# Side-chain replacements in a minibinder against a Halobacteriales antitoxin

The target is a predicted antitoxin from Halobacteriales that contains a helix-turn-helix domain. Its binding site is mostly helical, a hydrophobic surface bordered by charged side chains, many of them acidic.

Target sequence, possibly one domain of the protein: MIDVQENIDLLRKSGRFDTEEEFLEEAFRALLEKRPELRVELAVEQYKTGDVSLNRAAELAGYSPEEFKEILQDRGVGRNIGFLDEDERESRLEGLE

Starting binder, 66 residues: PPWARPAAAIARILMRMGPRFRRLGRRLQRASRVARRSRSRRRRASAFAEMGLSLLAIAQLPDNDQ

Predicted starting complex, target first:
Amino acid sequence: MIDVQENIDLLRKSGRFDTEEEFLEEAFRALLEKRPELRVELAVEQYKTGDVSLNRAAELAGYSPEEFKEILQDRGVGRNIGFLDEDERESRLEGLE
Amino acid sequence: PPWARPAAAIARILMRMGPRFRRLGRRLQRASRVARRSRSRRRRASAFAEMGLSLLAIAQLPDNDQ
């Protein structure tokens, strides 16, 4: 299999990053620049899992909230998932005792 | 770190896109899980590197190859 450490050492010698976390961030940015369609897909996925709000997802995808709502409708994703977000937040608050 | 959740999301998207992407998506998902759960500094660092290499490999795949 490919030697992961050798590939990382080559990139580190290029001066692109100092830590593995920085390498991951650079790789992530490069992916989204190369494949901009993934910005929208990522935003939709994070919204579906409750990781980001509607407005934040739209911002990440590069659309207005209104445009993003249309994208969600086209994909059959529920726009009003306040139940999910509120349930998640209530679970965190409830865990505080 | 803030990138772990986006990496898991990308992995799920990739597993829907086709056989080439599915293999890389599974590797990315596994590495993301290791990075979040492992208490070993060495294992977390290796997982970070594997996640980055997987993302770069995905970036190099041909467009519109579905």
């Amino acid at each position: 299999m490919i030697d992961v450490q050798e590939n990382i050492d080559l990139l580190r010698k290029s001066g692109r990053f100092d830590t593995e976390e920085e390498f991951l961030e650079e790789a992530f940015r490069a992916l989204l620049e190369k494949r901009p369609e993934l910005r929208v897909e990522l935003a939709v996925e994070q919204y579906k899992t409750g990781d980001v709000s509607l407005n934040r997802a739209a911002e990440l995808a590069g659309y207005s909230p209104e445009e993003f709502k249309e994208i969600l409708q086209d994909r059959g994703v529920g726009r009003n998932i306040g139940f999910l977000d509120e349930d998640e937040r209530e679970s965190r608050l409830e865990g505080l005792e | 770190p803030p990138w772990a959740r986006p990496a898991a999301a990308i992995a799920r998207i990739l597993m829907r896109m086709g056989p080439r992407f599915r293999r890389l998506g599974r590797r990315l998902q596994r590495a993301s899980r290791v990075a979040r759960r492992s208490r070993s500094r060495r294992r977390r660092a290796s997982a970070f590197a594997e996640m980055g290499l997987s993302l770069l490999a995905i970036a190099q795949l041909p467009d519109n190859d579905q």

All structures and binding effects described here are computed, and none is measured. Each step alters the running best, initially the starting binder, and is compared with it.

## Step 1: p.Ile13Arg + p.Pro62Gln

In silico, p.Ile13Arg + p.Pro62Gln should not alter affinity for the target. In binder helix 1, Ile13 lies against target Glu41 and Glu45. Arginine forms a salt bridge with Glu41 and reaches target Leu38 but leaves Glu45, perhaps an even trade. Loop position 62 only grazes target Arg35 either way. Neither replacement is kept.

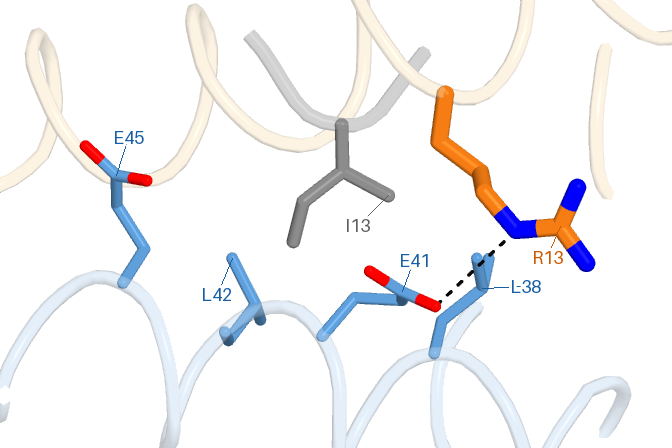
p.Ile13Arg, with the old side chain gray, the new one orange, and target Leu38, Glu41, Leu42 and Glu45 blue. Only one of the repeated predictions is pictured each time, with dashes for its possible hydrogen bonds; only those that persist from model to model count as bonds in the text.

## Step 2: p.Glu50Asp

Against the running best, the p.Glu50Asp variant ties on predicted affinity. Glu50, in binder helix 3, just brushes target Val4, and the shorter aspartate makes no lasting contact, so there is apparently little to lose. Glu50 stays.

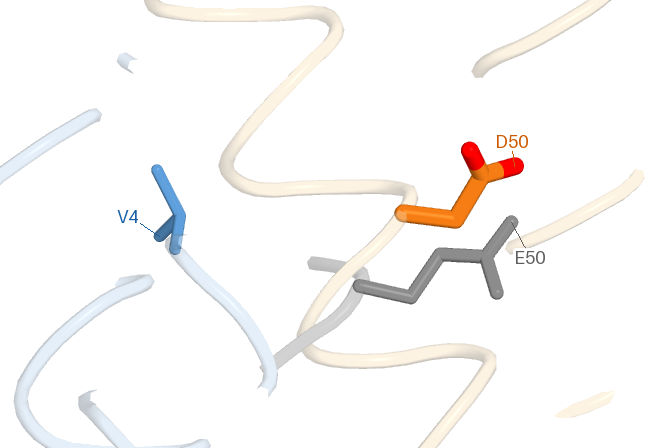
p.Glu50Asp near target Val4.

## Step 3: p.Phe48Leu + p.Asp63Pro

p.Phe48Leu + p.Asp63Pro likely makes the binder tighter than the running best. In helix 3, leucine rests on target Glu20 and Glu21, as phenylalanine does. In the loop, proline gives up the aspartate's salt bridge with target Arg35, while elsewhere binder Arg5 gains one with target Asp51. That new bridge also appears in both preceding ties, so the contacts do not readily explain the gain. Both replacements are carried forward.

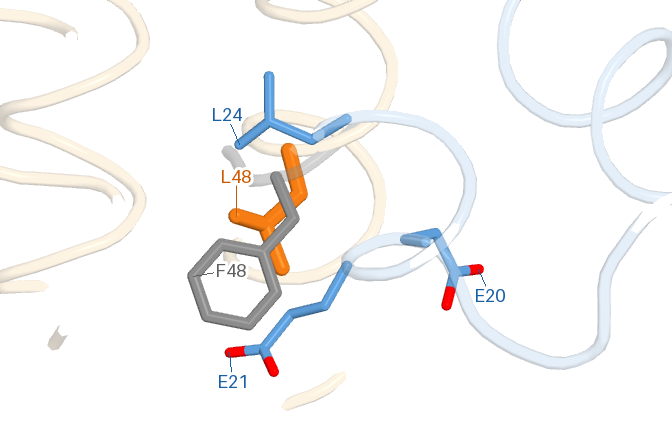
p.Phe48Leu with target Glu20, Glu21 and Leu24.

## Step 4: p.Pro63Gln

The p.Pro63Gln variant's predicted affinity stays level with the running best. Both residues merely skim target Arg35, which suggests that the binder's loop does not depend on proline's rigid ring. Pro63 stays.

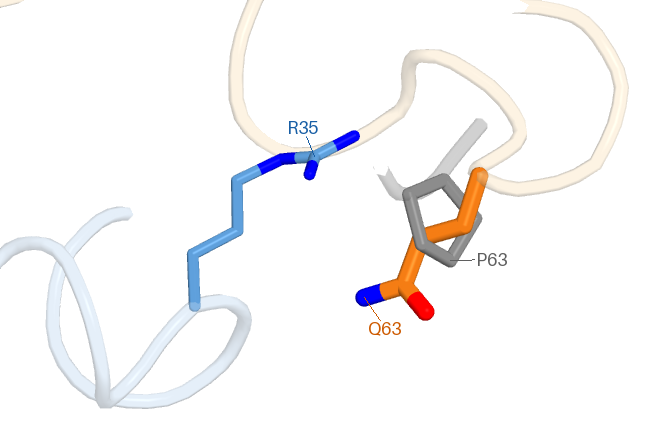
p.Pro63Gln near target Arg35, with the old binder overlaid on the new pose.

## Step 5: p.Arg16His + p.Leu55Ile

The binder is altered by p.Arg16His + p.Leu55Ile, and its modelled grip is unchanged. In helix 1, histidine loses the arginine's salt bridge with target Glu45. In helix 3, isoleucine retains the leucine's contacts with target Ala27 and Phe28 and adds Leu31. The effects may cancel, or both may be small. Neither replacement is kept.

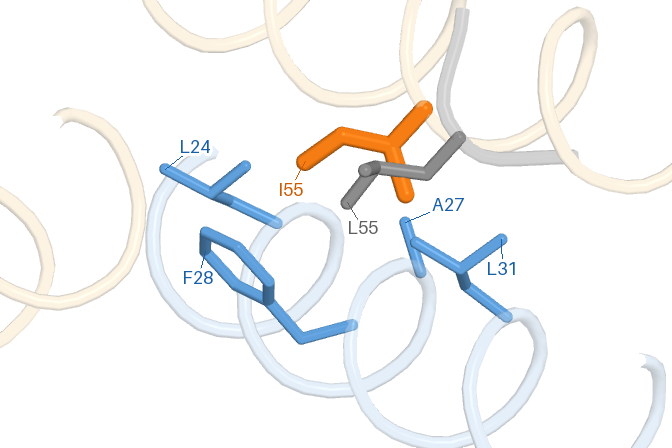
p.Leu55Ile among target Leu24, Ala27, Phe28 and Leu31.

## Step 6: p.Met51Val

p.Met51Val weakens predicted affinity for the target. Both side chains touch target Leu24 from binder helix 3, so no lost contact accounts for the drop. Valine is shorter, branches near the backbone and is less at home in a helix, so it may cover Leu24 less well than flexible methionine. Met51 stays.

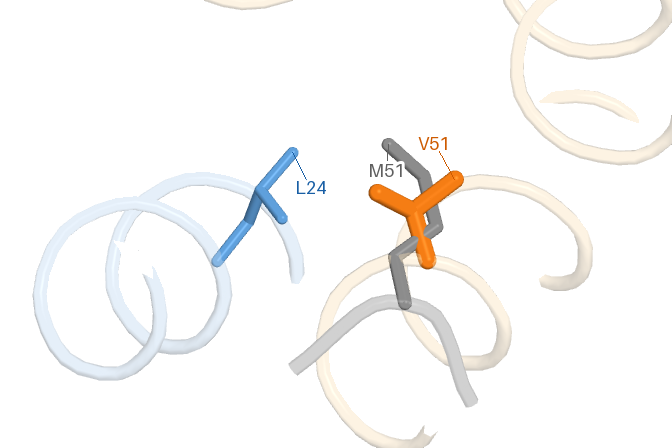
p.Met51Val against target Leu24.

## Step 7: p.Phe21His + p.Ala49Ile

In silico, p.Phe21His + p.Ala49Ile should raise affinity by a large margin. In binder helix 2, Phe21 leans on target Arg35, whereas histidine hydrogen-bonds to it. In helix 3, Ala49 reaches only target Ile8, while isoleucine also meets Glu20 and Phe23. Binder Pro63 settles against Arg35 too. A polar partner for the arginine and fuller packing could each help, but their shares cannot be separated. Both replacements are carried forward.

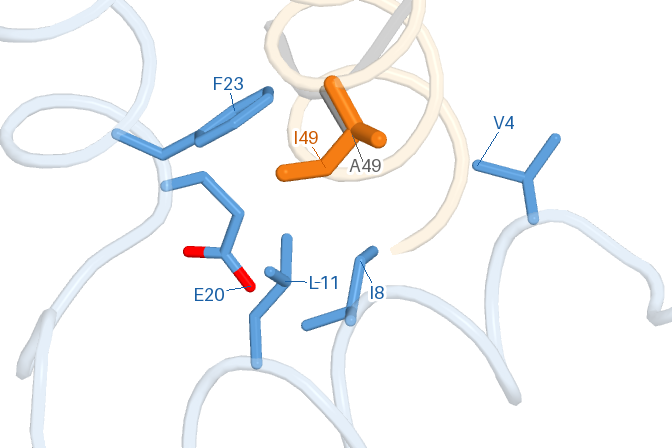
p.Ala49Ile among target Val4, Ile8, Leu11, Glu20 and Phe23.

## Step 8: p.Arg5Leu + p.Ile49Val

Against the running best, the p.Arg5Leu + p.Ile49Val variant ties on computed affinity. Leucine in helix 1 still touches target Asp51 but cannot form the arginine's salt bridge. Valine holds on to target Glu20 and loses Ile8 and Phe23. The tie suggests that neither the bridge nor isoleucine's full reach is essential. Arg5 and Ile49 stay.

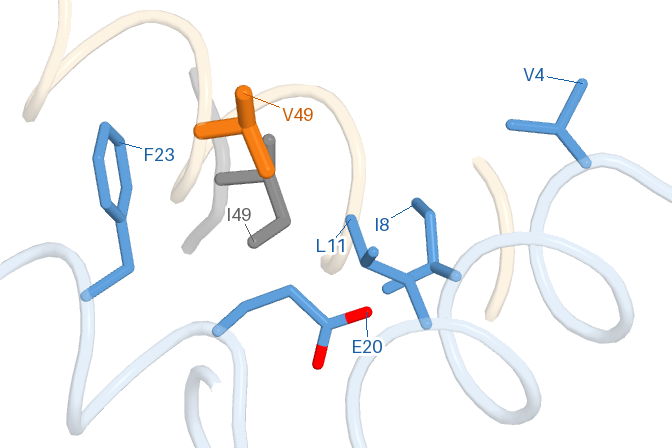
p.Ile49Val with target Val4, Ile8, Leu11, Glu20 and Phe23.

## Step 9: p.Ala9Glu + p.Ala45Val

p.Ala9Glu + p.Ala45Val is expected to make the binder looser than the running best. Ala9, in helix 1, sits against target Glu45. Glutamate adds contact with target Leu42 and a hydrogen bond to Gln46, but brings a negative charge close to Asp51. In helix 3, position 45 touches target Glu20 with either residue. Repulsion is a plausible cause, though valine's poorer fit to a helix may contribute. Both replacements are dropped.

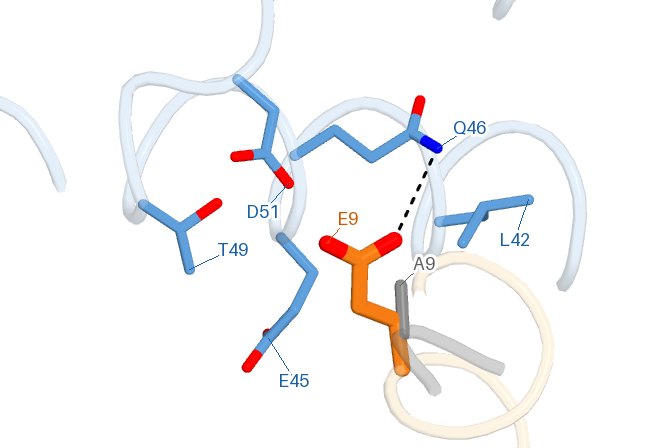
p.Ala9Glu facing target Leu42, Glu45, Gln46, Thr49 and Asp51.

## Step 10: p.Ala7Lys

The p.Ala7Lys variant's affinity is predicted to stay level with the running best. Ala7, in helix 1, hardly reaches target Phe28. Lysine lies along target Leu24 and Phe28 and forms a salt bridge with Glu25. The cost of ordering and partly desolvating a long, charged side chain may offset these contacts. Ala7 stays.

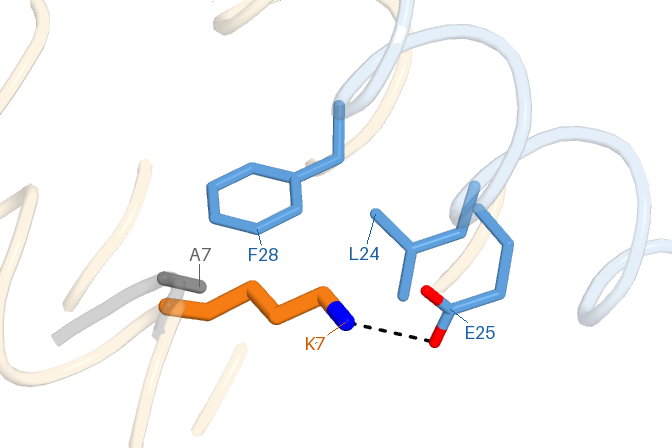
p.Ala7Lys beside target Leu24, Glu25 and Phe28.

## Step 11: p.His21Lys

The binder is altered by p.His21Lys, which loosens its predicted grip. Histidine's hydrogen bond to target Arg35 gives way to a positive charge beside that arginine. Histidine can remain neutral and accept a hydrogen bond, whereas lysine is probably repelled. His21 stays.

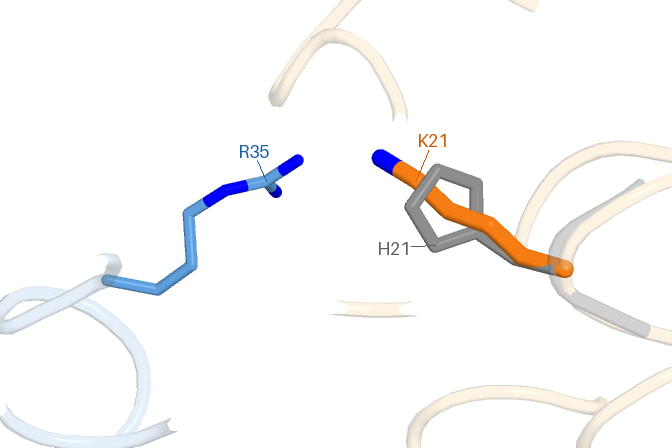
p.His21Lys near target Arg35, with the old binder overlaid on the new pose.

## Step 12: p.Arg16Gln + p.Leu61Tyr

p.Arg16Gln + p.Leu61Tyr weakens computed affinity. Glutamine loses the salt bridge with target Glu45, though it also removes a like charge near target Lys48. In the binder's loop, the Leu61 backbone hydrogen-bonds to target Arg35, while tyrosine makes only glancing contact. Since step 5 loses the same bridge without a net penalty, the loop change is the likelier cause, but it is not tested alone. Neither replacement is kept.

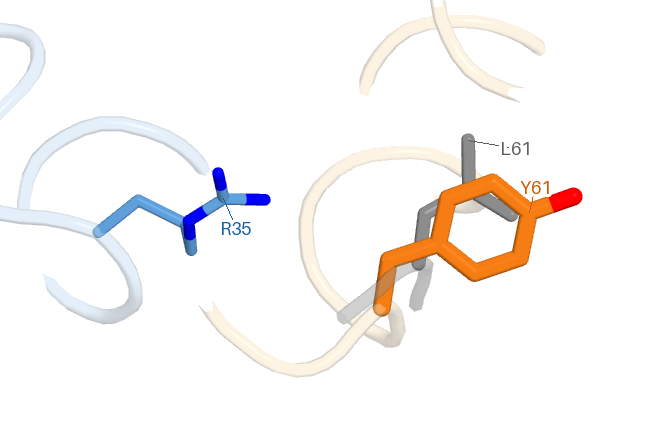
p.Leu61Tyr beside target Arg35.

## Step 13: p.Pro63Arg

In silico, p.Pro63Arg should leave affinity unaltered. Proline rests against target Arg35, and arginine lies against target Glu37 instead. This loop position seems able to exchange partners at little cost. Pro63 stays.

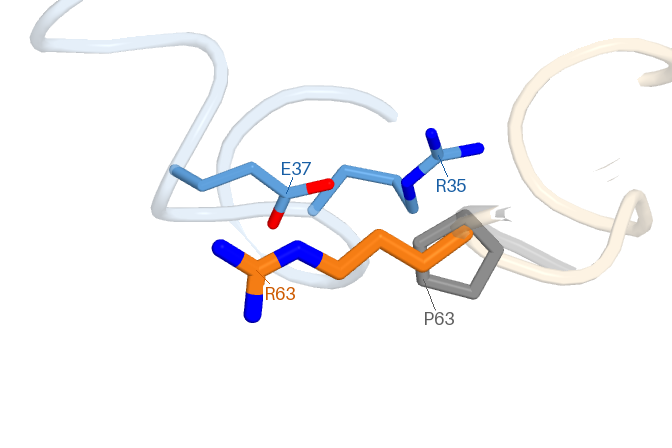
p.Pro63Arg with target Arg35 and Glu37, the old binder overlaid on the new pose.

## Step 14: p.Arg12Lys

Against the running best, the p.Arg12Lys variant ties on modelled affinity. From helix 1, both residues lie against target Glu45 and form a salt bridge with it, so either long, positive side chain appears to serve. Arg12 stays.

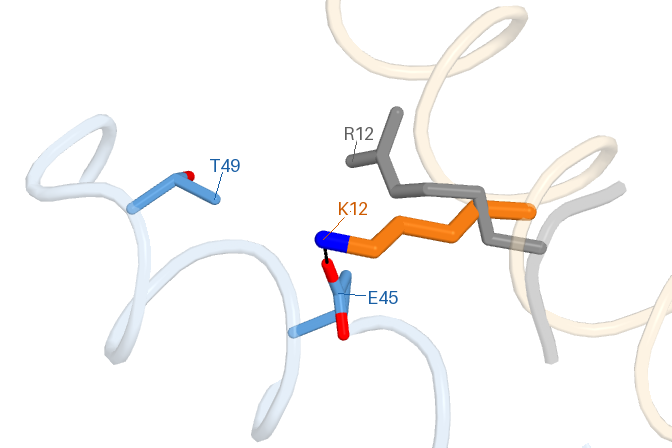
p.Arg12Lys near target Glu45 and Thr49.

## Step 15: p.Ile10Met

p.Ile10Met is predicted to make the binder tighter than the running best. Ile10, in helix 1, contacts target Leu42, while methionine spans Phe28, Leu31 and Leu42. Its longer, unbranched chain probably follows this hydrophobic surface more closely. Binder Trp3 also gains a hydrogen bond to target Glu21, and binder Ala7 closes onto Phe28. The replacement is carried forward.

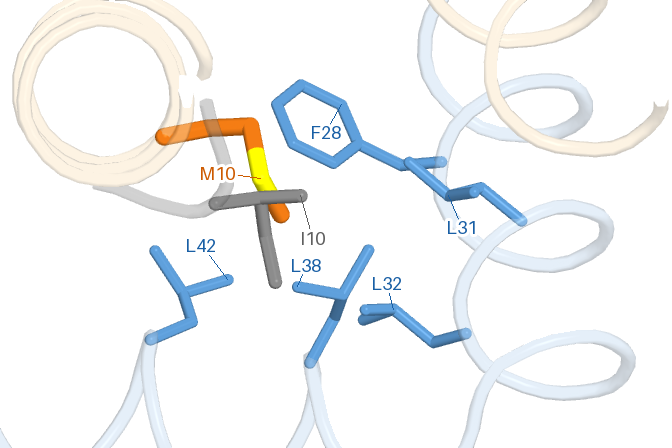
p.Ile10Met among target Phe28, Leu31, Leu32, Leu38 and Leu42.

## Step 16: p.Arg5Asn

The p.Arg5Asn variant's computed affinity stays level with the running best. Asparagine keeps contact with target Asp51 but loses the salt bridge. As in step 8, that charge pair appears to add little. Arg5 stays.

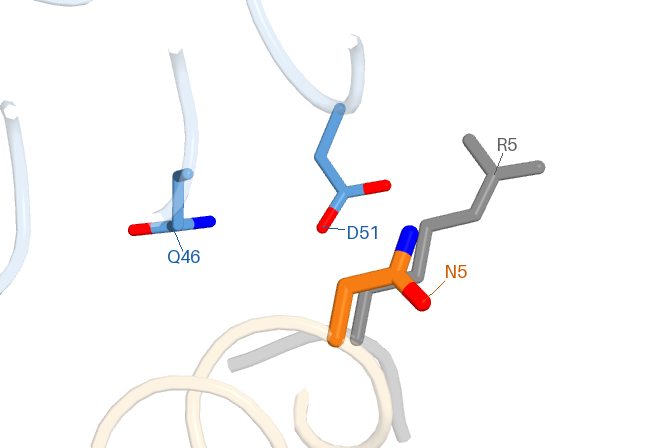
p.Arg5Asn near target Gln46 and Asp51.

## Step 17: p.Ile13Phe + p.Leu56Tyr

The binder is altered by p.Ile13Phe + p.Leu56Tyr, and its modelled grip loosens. Phenylalanine exchanges target Leu42 for Leu38. In helix 3, tyrosine keeps target Phe23 and Ala27 and gains Ala30, but loses Val4 and Ile8. Binder Met10 also parts from target Phe28, and binder Leu48 from target Glu21. One or both rings may be too bulky for the helices to seat closely. Both replacements are dropped.

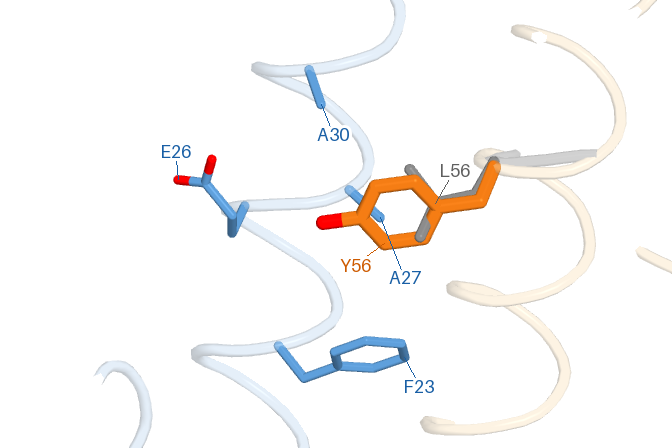
p.Leu56Tyr with target Phe23, Glu26, Ala27 and Ala30, the old binder overlaid on the new pose.

## Step 18: p.Ala59Leu + p.Pro63Thr

p.Ala59Leu + p.Pro63Thr leaves predicted affinity as it is. Leucine in helix 3 meets target Leu31 and Lys34, as alanine does, and threonine takes over proline's contact with target Arg35. Binder Met10 loses Leu31 and binder His21 loses its hydrogen bond to Arg35, so neither contact seems indispensable. Neither replacement is kept.

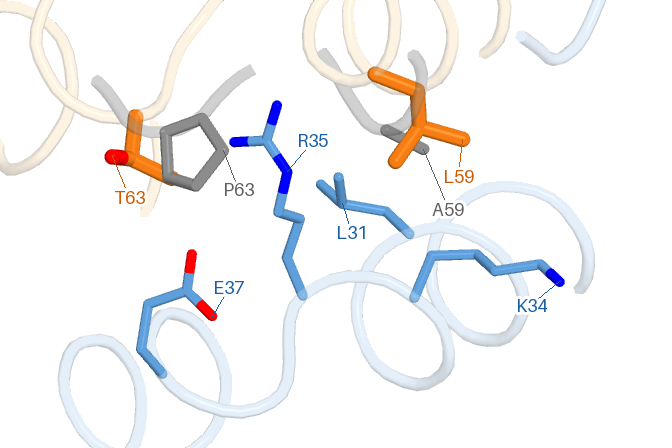
p.Ala59Leu + p.Pro63Thr with target Leu31, Lys34, Arg35 and Glu37.

## Step 19: p.Pro6Leu + p.Ile13Ser

In silico, p.Pro6Leu + p.Ile13Ser should lower affinity. In helix 1, leucine keeps proline's contact with target Phe28 and adds Leu42, although neighbouring binder Ala7 loses Phe28. Serine swaps the isoleucine's packing against target Glu41, Leu42 and Glu45 for a hydrogen bond to the Glu41 backbone. That lost packing may explain the drop, but the leucine could share responsibility. Both replacements are dropped.

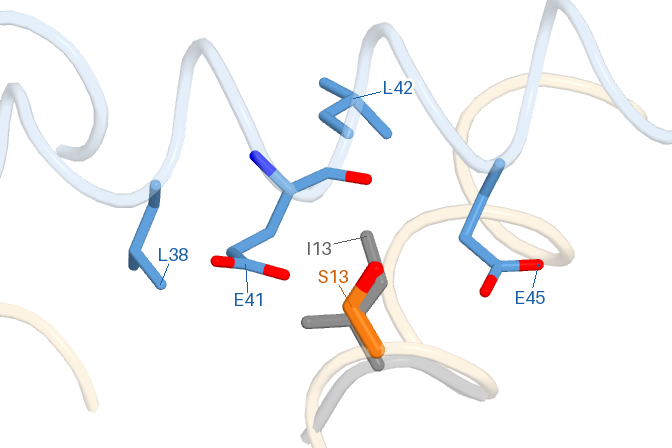
p.Ile13Ser facing target Leu38, Glu41, Leu42 and Glu45.

## The best-ranked design

The step 15 variant, p.Ile10Met + p.Phe21His + p.Phe48Leu + p.Ala49Ile + p.Asp63Pro, is the best overall. It ranks far above the start in predicted binding, and its interface is modelled with confidence.

Final sequence: PPWARPAAAMARILMRMGPRHRRLGRRLQRASRVARRSRSRRRRASALIEMGLSLLAIAQLPPNDQ

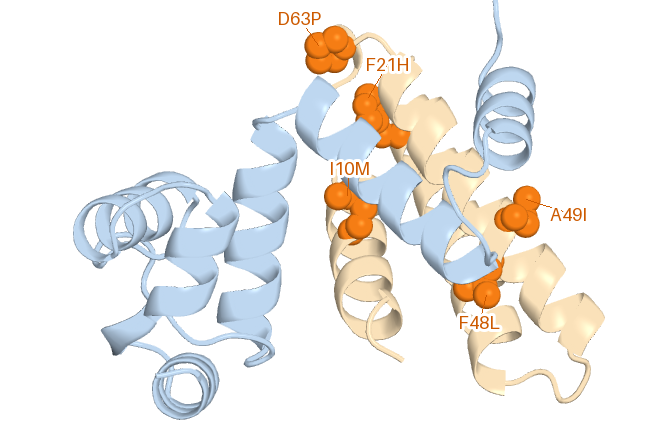
The final complex, with the target pale blue, the binder pale orange and side chains that differ from the start as orange spheres.

## What this target wants from a binder

The predictions favor close hydrophobic packing from binder helices 1 and 3. Methionine suits position 10, against target Phe28, Leu31 and Leu42, and outranks valine at 51, against target Leu24. Binder Trp3, Leu53, Leu55, Leu56 and Ile58 cover much of the remaining nonpolar surface. Position 49 accepts isoleucine or valine, and position 13 isoleucine or arginine. Leu48, Ile49, His21 and Pro63 all enter in pairs, so their individual benefits are uncertain.

Around target Arg35, the predictions favor histidine over lysine at binder position 21 and retaining Leu61, while position 63 tolerates varied side chains. Arginine or lysine at binder position 12 pairs with target Glu45, but salt bridges from positions 5 and 7 bring no evident advantage.

The clearest things to avoid are lysine at 21 and valine at 51. Paired replacements also argue, less firmly, against glutamate at 9, serine or phenylalanine at 13, and tyrosine at 56 or 61.